Shaping a nanobody against a MoaD/ThiS family protein

The starting design is a nanobody that sets all three CDR loops against the strands and neighbouring loops of its target, a MoaD/ThiS family protein.

Target: MQWQVTIDDDVQKIDLPKGSTASDLVNRLKLHPDGLLVVTDEEKMRPIPLISKLPDMPIRIILVASGG

Starting nanobody: QVQLVESGGGSVQAGGSLRLSCAASGYTRSLFQMGWFRQAPGKEREGVAALIPVLDKTYYADSVKGRFTVSLDNAKNTVYLQMNSLKPEDTALYYCAADRRISGEPLLTSAYRYWGQGTQVTVSA

Structure prediction before any mutation:
Amino acid sequence: MQWQVTIDDDVQKIDLPKGSTASDLVNRLKLHPDGLLVVTDEEKMRPIPLISKLPDMPIRIILVASGG
Amino acid sequence: QVQLVESGGGSVQAGGSLRLSCAASGYTRSLFQMGWFRQAPGKEREGVAALIPVLDKTYYADSVKGRFTVSLDNAKNTVYLQMNSLKPEDTALYYCAADRRISGEPLLTSAYRYWGQGTQVTVSA
Repeated sequence: MQWQVTIDDDVQKIDLPKGSTASDLVNRLKLHPDGLLVVTDEEKMRPIPLISKLPDMPIRIILVASGG
Repeated sequence: QVQLVESGGGSVQAGGSLRLSCAASGYTRSLFQMGWFRQAPGKEREGVAALIPVLDKTYYADSVKGRFTVSLDNAKNTVYLQMNSLKPEDTALYYCAADRRISGEPLLTSAYRYWGQGTQVTVSA
């Protein structure tokens, strides 16, 4: 199954098994989960918990600045 | 390009109220953190209020808690700062700021890349 994933302004297509979680996506991208937020990529973005299955829709990753 | 334009500043007597507006334009869909800052003459710019809508969180400096309220009108891409019970020490140039990242310390100036030009608020005794 393929998801459209946007990080910053970069758009990628990521293939993962059906039922994959936000954590599986983060691991596939080789990102650290403590420095980001996985959200639905829609007008009112909603957080996706790392343990939750990815919805069948565009996904966005928001980077979190540590301590500013 | 992202542009932020503040409005609503002015002069008011102590105890009065003002509402500041910050209209965002350009590629605004990537703005995830918005804040209000202020700078009085001879002082450093300081955080006043901020919001991170995706987390449903707002942040306030201790000096303004209970008096100021930050909010967002998503349909208008506009951030508001409602300022009540104004004091002379609230006199400053007020800036709107925004960023594409979110931060655990959104009242720090270093948390923001995009800045407006500021709107003056003057509170007389």

Every structure and binding outcome here is a computer prediction, not a measurement. Residues are numbered sequentially along each chain, without an antibody numbering scheme.

In CDR1, R29 forms a salt bridge with target D41 while lying near the like-charged target R60, and F32 rests against target M45, R60 and I62. In CDR2, V54 covers target L37, M45 and P47, and L55 also meets that L37. In CDR3, R100 pairs with target D8 and D9, and R101 leans on target L63. I102 contacts target I62 and V64, while its backbone hydrogen-bonds to the backbone of target L63 and A65. Each mutant is compared with the parent, the best design so far.

The mutant V54Y, R100H, I102S gives a predicted loss. It has no reliable pose, so the old contacts are the only guide. Histidine, mostly neutral, probably pairs poorly with target D8 and D9, serine offers little to target I62 and V64, and tyrosine may crowd the valine's site.

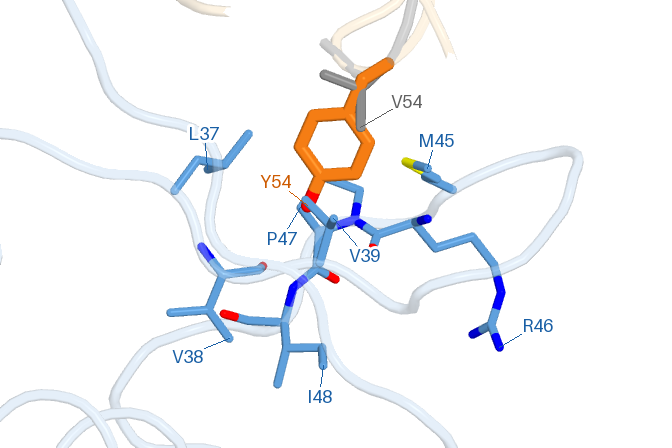
V54Y laid onto the parent's pose near target L37, M45 and P47, with the old side chain gray, the new one orange and target residues blue. These views use one predicted model apiece and draw its polar contacts as dashes; the discussion ignores those that don't recur across predictions.

With L55R, R100I and R101S, predicted binding is weaker. The placement is uncertain, but each change has a plausible cost: a charge beside the nonpolar target L37, no charge for target D8 and D9, and less side chain against target L63.

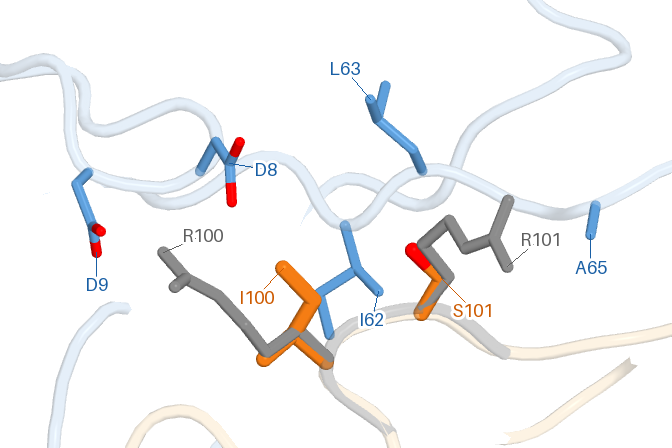
R100I and R101S laid onto the parent's pose near target D8, D9 and L63.

Combining F32Y with I102F is expected to hurt. Both original residues touch target I62 and both grow, so crowding is possible, though no dependable pose shows it.

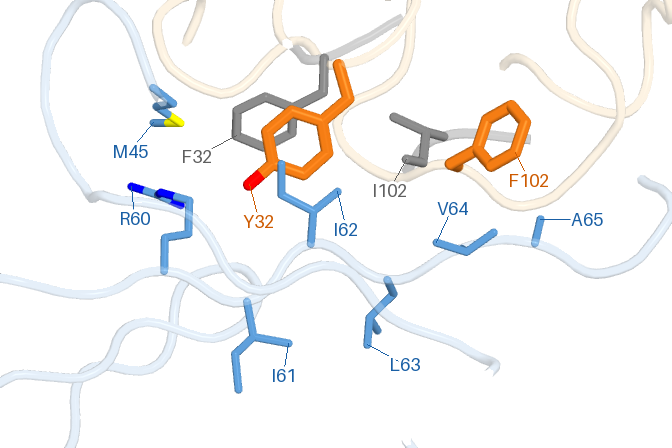
F32Y and I102F laid onto the parent's pose around target M45, I62 and V64.

F32W alone is expected to make a weaker binder. The complex is not confidently placed; the double ring may be too large for the site formed by target M45, R60 and I62.

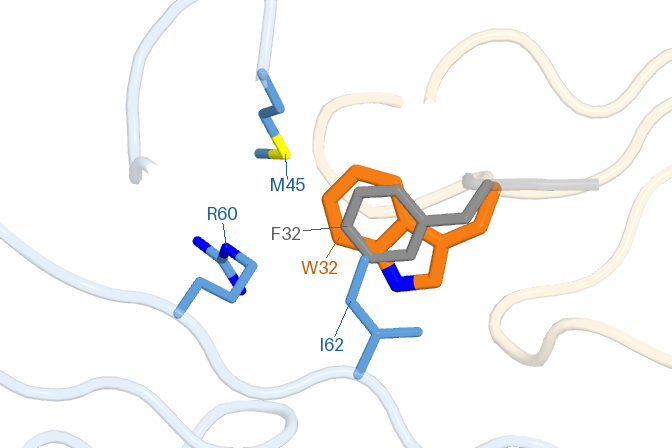
F32W beside target M45, R60 and I62.

P53D, G104Y and E105G together leave predicted binding about the same, and the parent stays. Unlike the proline, D53 in CDR2 makes a salt bridge and a backbone hydrogen bond with target K44. In CDR3, Y104 finds no steady partner, and G105 loses a faint touch on target G67. The contacts do not explain why the new bonds bring no gain.

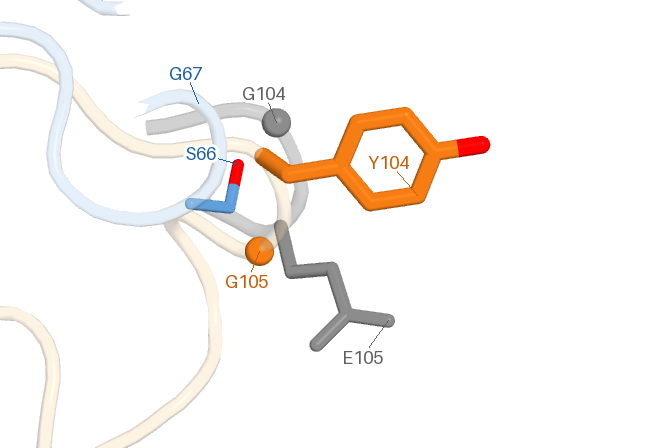
G104Y and E105G near target S66 and G67.

R29Y, R101I and S103F bring a predicted loss. No trustworthy pose emerges. Tyrosine cannot keep the salt bridge with target D41, but the CDR3 changes, beside target L63 and A65, could also be responsible.

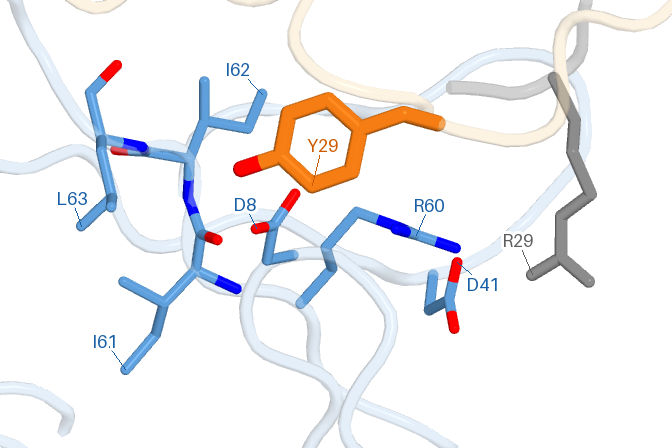
R29Y laid onto the parent's pose near target D41 and R60.

F32Y with R100K gives a large predicted gain and becomes the parent. Y32 keeps the ring's contacts with target M45, R60 and I62 and adds a hydrogen bond to that R60. K100 pairs with target D9 but not D8. Binder S30 now hydrogen-bonds to target D9 and R60, while binder V54 leaves target L37. The new polar network may explain the gain, though neither change can take the credit alone.

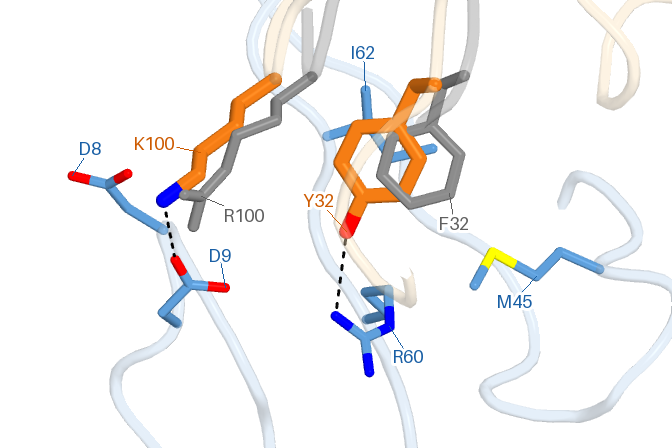
F32Y and R100K with target D8, D9, M45, R60 and I62.

The mutant R29K, R101Y, G104N is expected to be a weaker binder. K29 keeps the bridge to target D41 but now presses against the positive target R60, which loses its hydrogen bond from binder S30. Y101 still meets target L63, and N104 only grazes target V64 to G67. Disturbance around target R60 is a possible cause.

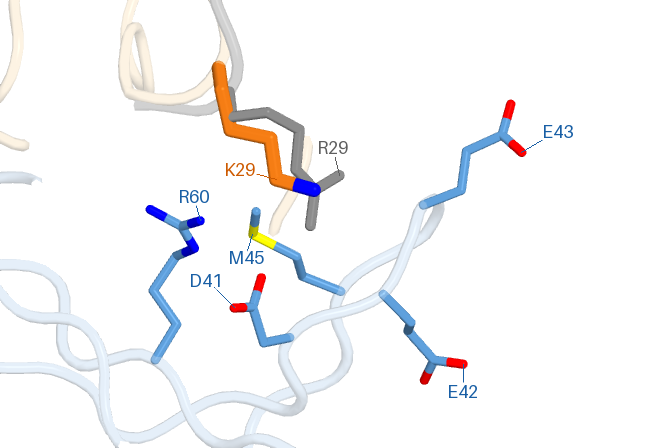
R29K near target D41 and R60.

Predicted binding is much weaker with R29I, Y32L and S103V. The pose is unresolved, but isoleucine cannot pair with target D41, and leucine lacks the ring and hydroxyl that met target R60. Binder S103 had only brushed target A65, so suspicion falls mainly on CDR1.

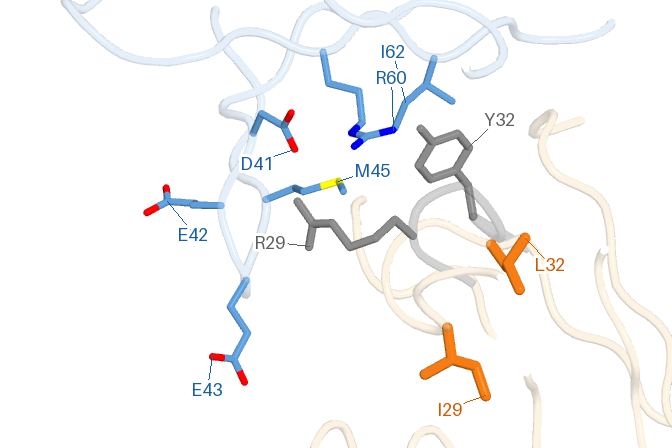
R29I and Y32L laid onto the parent's pose near target D41, M45, R60 and I62.

S30N and L55Y are together expected to hurt. N30 holds target D9 but loses target R60, while Y55 stays on target L37. Binder I102 also leaves target V64. These losses apparently outweigh new CDR2 contacts with target K44 and L37.

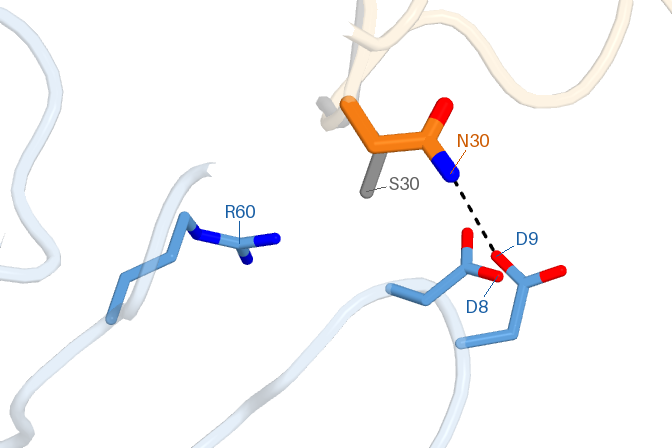
S30N beside target D8, D9 and R60.

Y32F with A111M makes little predicted difference and is not kept. Target R60 loses its hydrogen bonds from binder positions 32 and 30, and CDR2 loses contacts with target P47 and L37. In exchange, M111 in CDR3 reaches target A65, and binder K100 adds target D8. Either the hydroxyl matters little or these gains offset it.

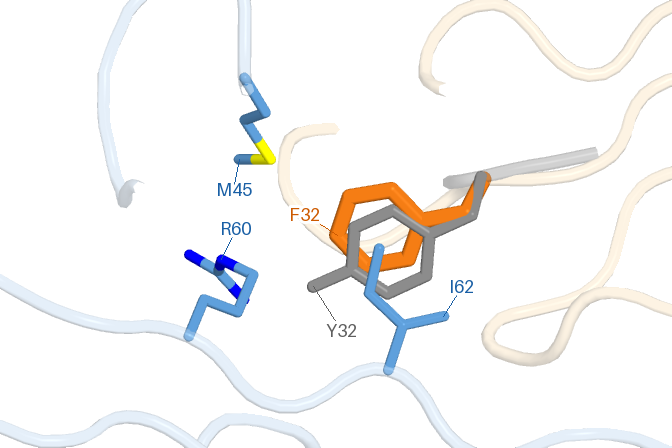
Y32F against target M45, R60 and I62.

I102W and E105S produce a large predicted loss. No settled pose remains. Binder E105 only skimmed target G68, whereas I102 sat among target L37, I62 and V64, so the bulk of tryptophan is the likelier problem.

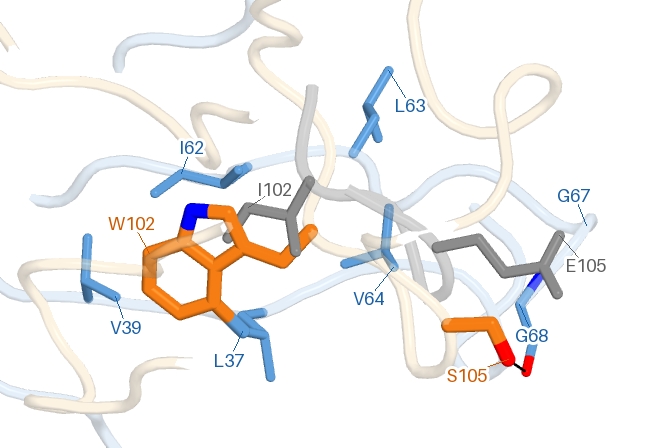
I102W and E105S near target L37, I62, V64 and G68.

P53D alone is expected to help, and it is carried forward. Aspartate again makes a salt bridge and a backbone hydrogen bond with target K44, and binder D56 also pairs with that lysine. An acidic CDR2 seems to suit this spot. Earlier, the accompanying changes or the different parent may have masked the benefit.

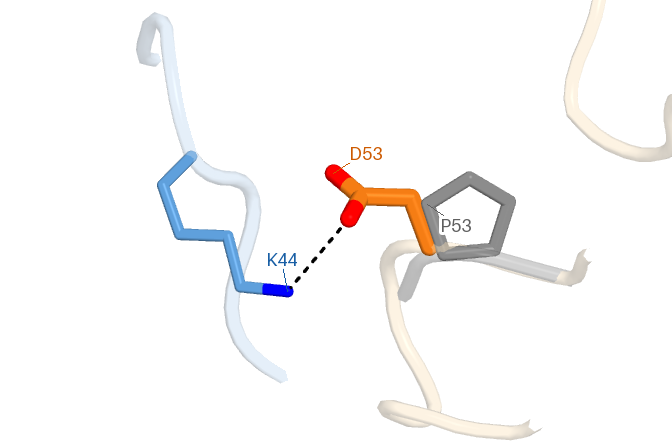
P53D beside target K44.

With I102F and P106A, predicted binding is much weaker. The mutant cannot be placed reliably. Binder P106 had no steady contact, though it may shape CDR3, while I102 lay directly against target I62.

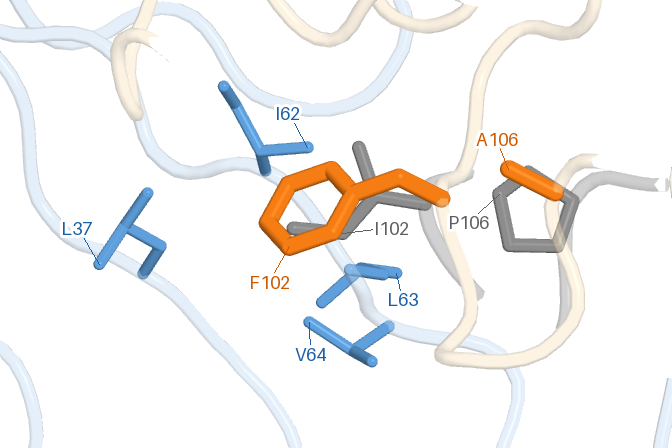
I102F and P106A with target L37, I62, L63 and V64.

I52L with I102F gives a large predicted loss. L52, like the isoleucine, has no steady contact. F102 keeps the backbone bonds and touches target I62 and V64, and binder R101 gains a bridge to target D8. However, binder D53 loses target K44 and binder V54 loses target V39. Fitting the ring may displace CDR2, although I52L could contribute.

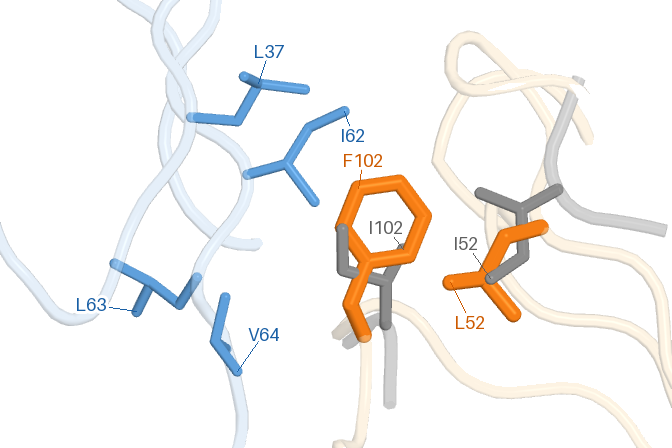
I102F and I52L with target L37, I62, L63 and V64.

I102F by itself is expected to make a much weaker binder. This isolates the change shared by the previous two mutants and shows that it suffices for the predicted loss. With no firm pose, the reason is an inference: a flat ring probably fits beside target I62 less well than compact, branched isoleucine.

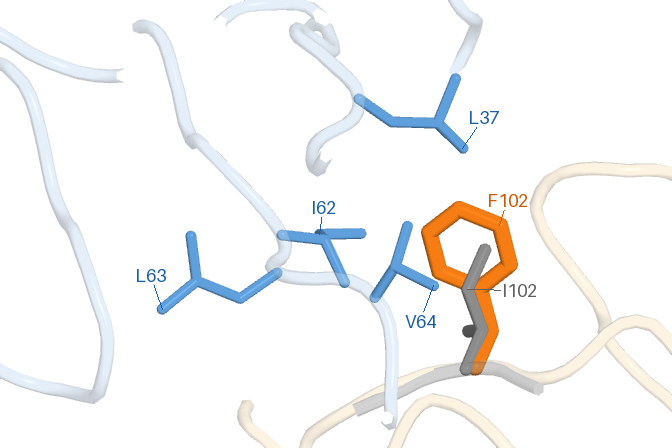
I102F near target L37, I62, L63 and V64.

D53Q, V54W and G104Q are expected to hurt greatly. The binding geometry is uncertain. Q53 lacks the charge that paired with target K44, and W54 may overfill the valine's site among target V39, M45, R46 and P47. Binder G104 had no steady contact to lose.

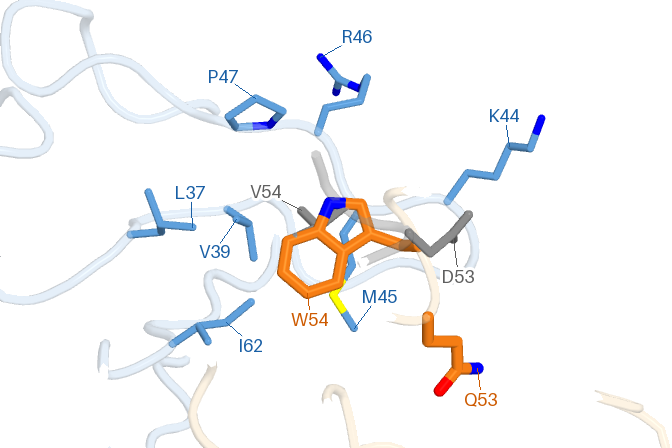
V54W and D53Q laid onto the parent's pose near target V39, K44, M45 and P47.

The mutant D99S, A111M, R113K is expected to be a stronger binder and becomes the parent. All three changes lie in CDR3. M111 lightly brushes target A65, S66 and G67, where alanine had no steady contact, and positions 99 and 113 have none before or after. Such faint contacts do not explain the gain.

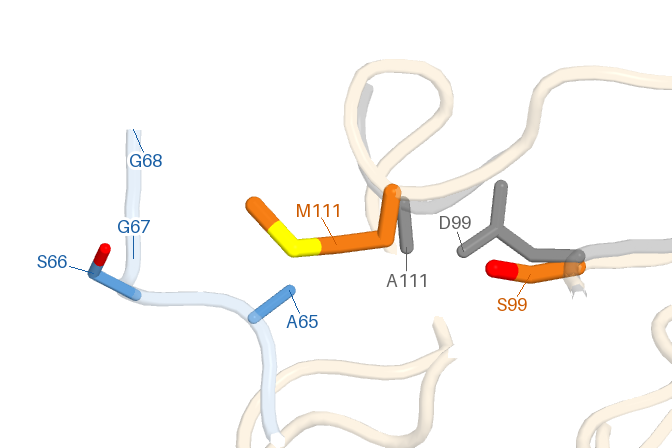
A111M and D99S with target A65 to G68.

M111L leaves predicted binding essentially unchanged, so methionine stays. Leucine still grazes target A65 and S66, though not G67, suggesting that this edge accepts either nonpolar side chain.

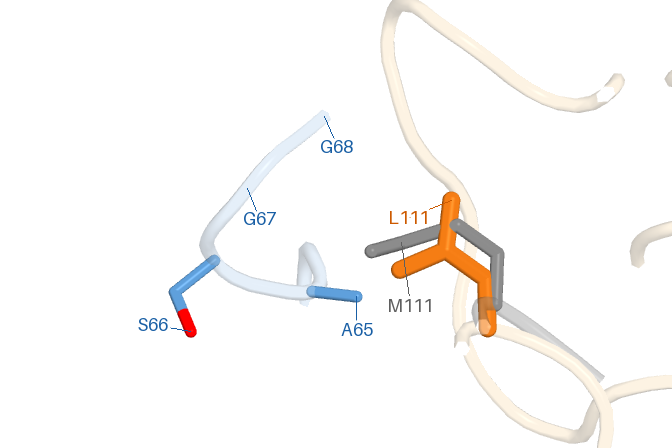
M111L near target A65, S66 and G67.

The best design carries F32Y, P53D, D99S, R100K, A111M and R113K, and its predicted binding is much stronger than the start's, with a confidently modelled interface.

Final nanobody: QVQLVESGGGSVQAGGSLRLSCAASGYTRSLYQMGWFRQAPGKEREGVAALIDVLDKTYYADSVKGRFTVSLDNAKNTVYLQMNSLKPEDTALYYCAASKRISGEPLLTSMYKYWGQGTQVTVSA

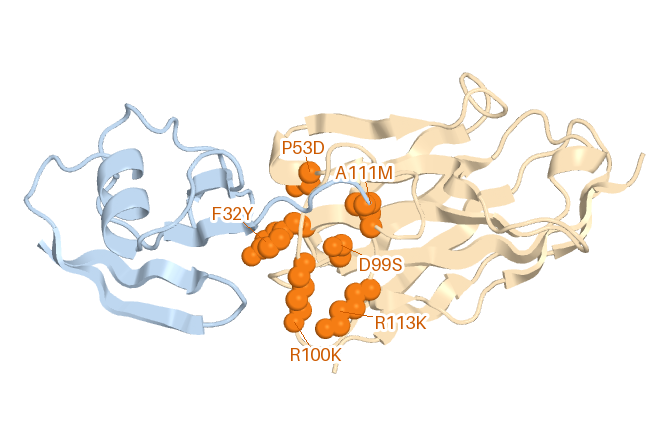
The final complex, with the target pale blue, the binder pale orange and side chains that differ from the start as orange spheres.

Against this target, the predictions favor a closely fitted nonpolar centre bordered by polar partners. At the centre are binder I102, lying against target L37, I62 and V64 with backbone bonds to target L63 and A65; a small nonpolar V54; and a single aromatic ring at binder position 32, where tyrosine can also bond to target R60. Around them, the favored pairings are binder R29 with target D41, a small S30 with target D9 and R60, a positive K100 with target D9, and acidic D53 and D56 with target K44. Binder R101 covers target L63, and binder position 111 takes methionine or leucine. The clearest things to avoid are phenylalanine at 102 and tryptophan at 32. Mutants with several changes also argue against tryptophan or serine at 102, large rings at 54, and removing the charges at 29, 53 or 100.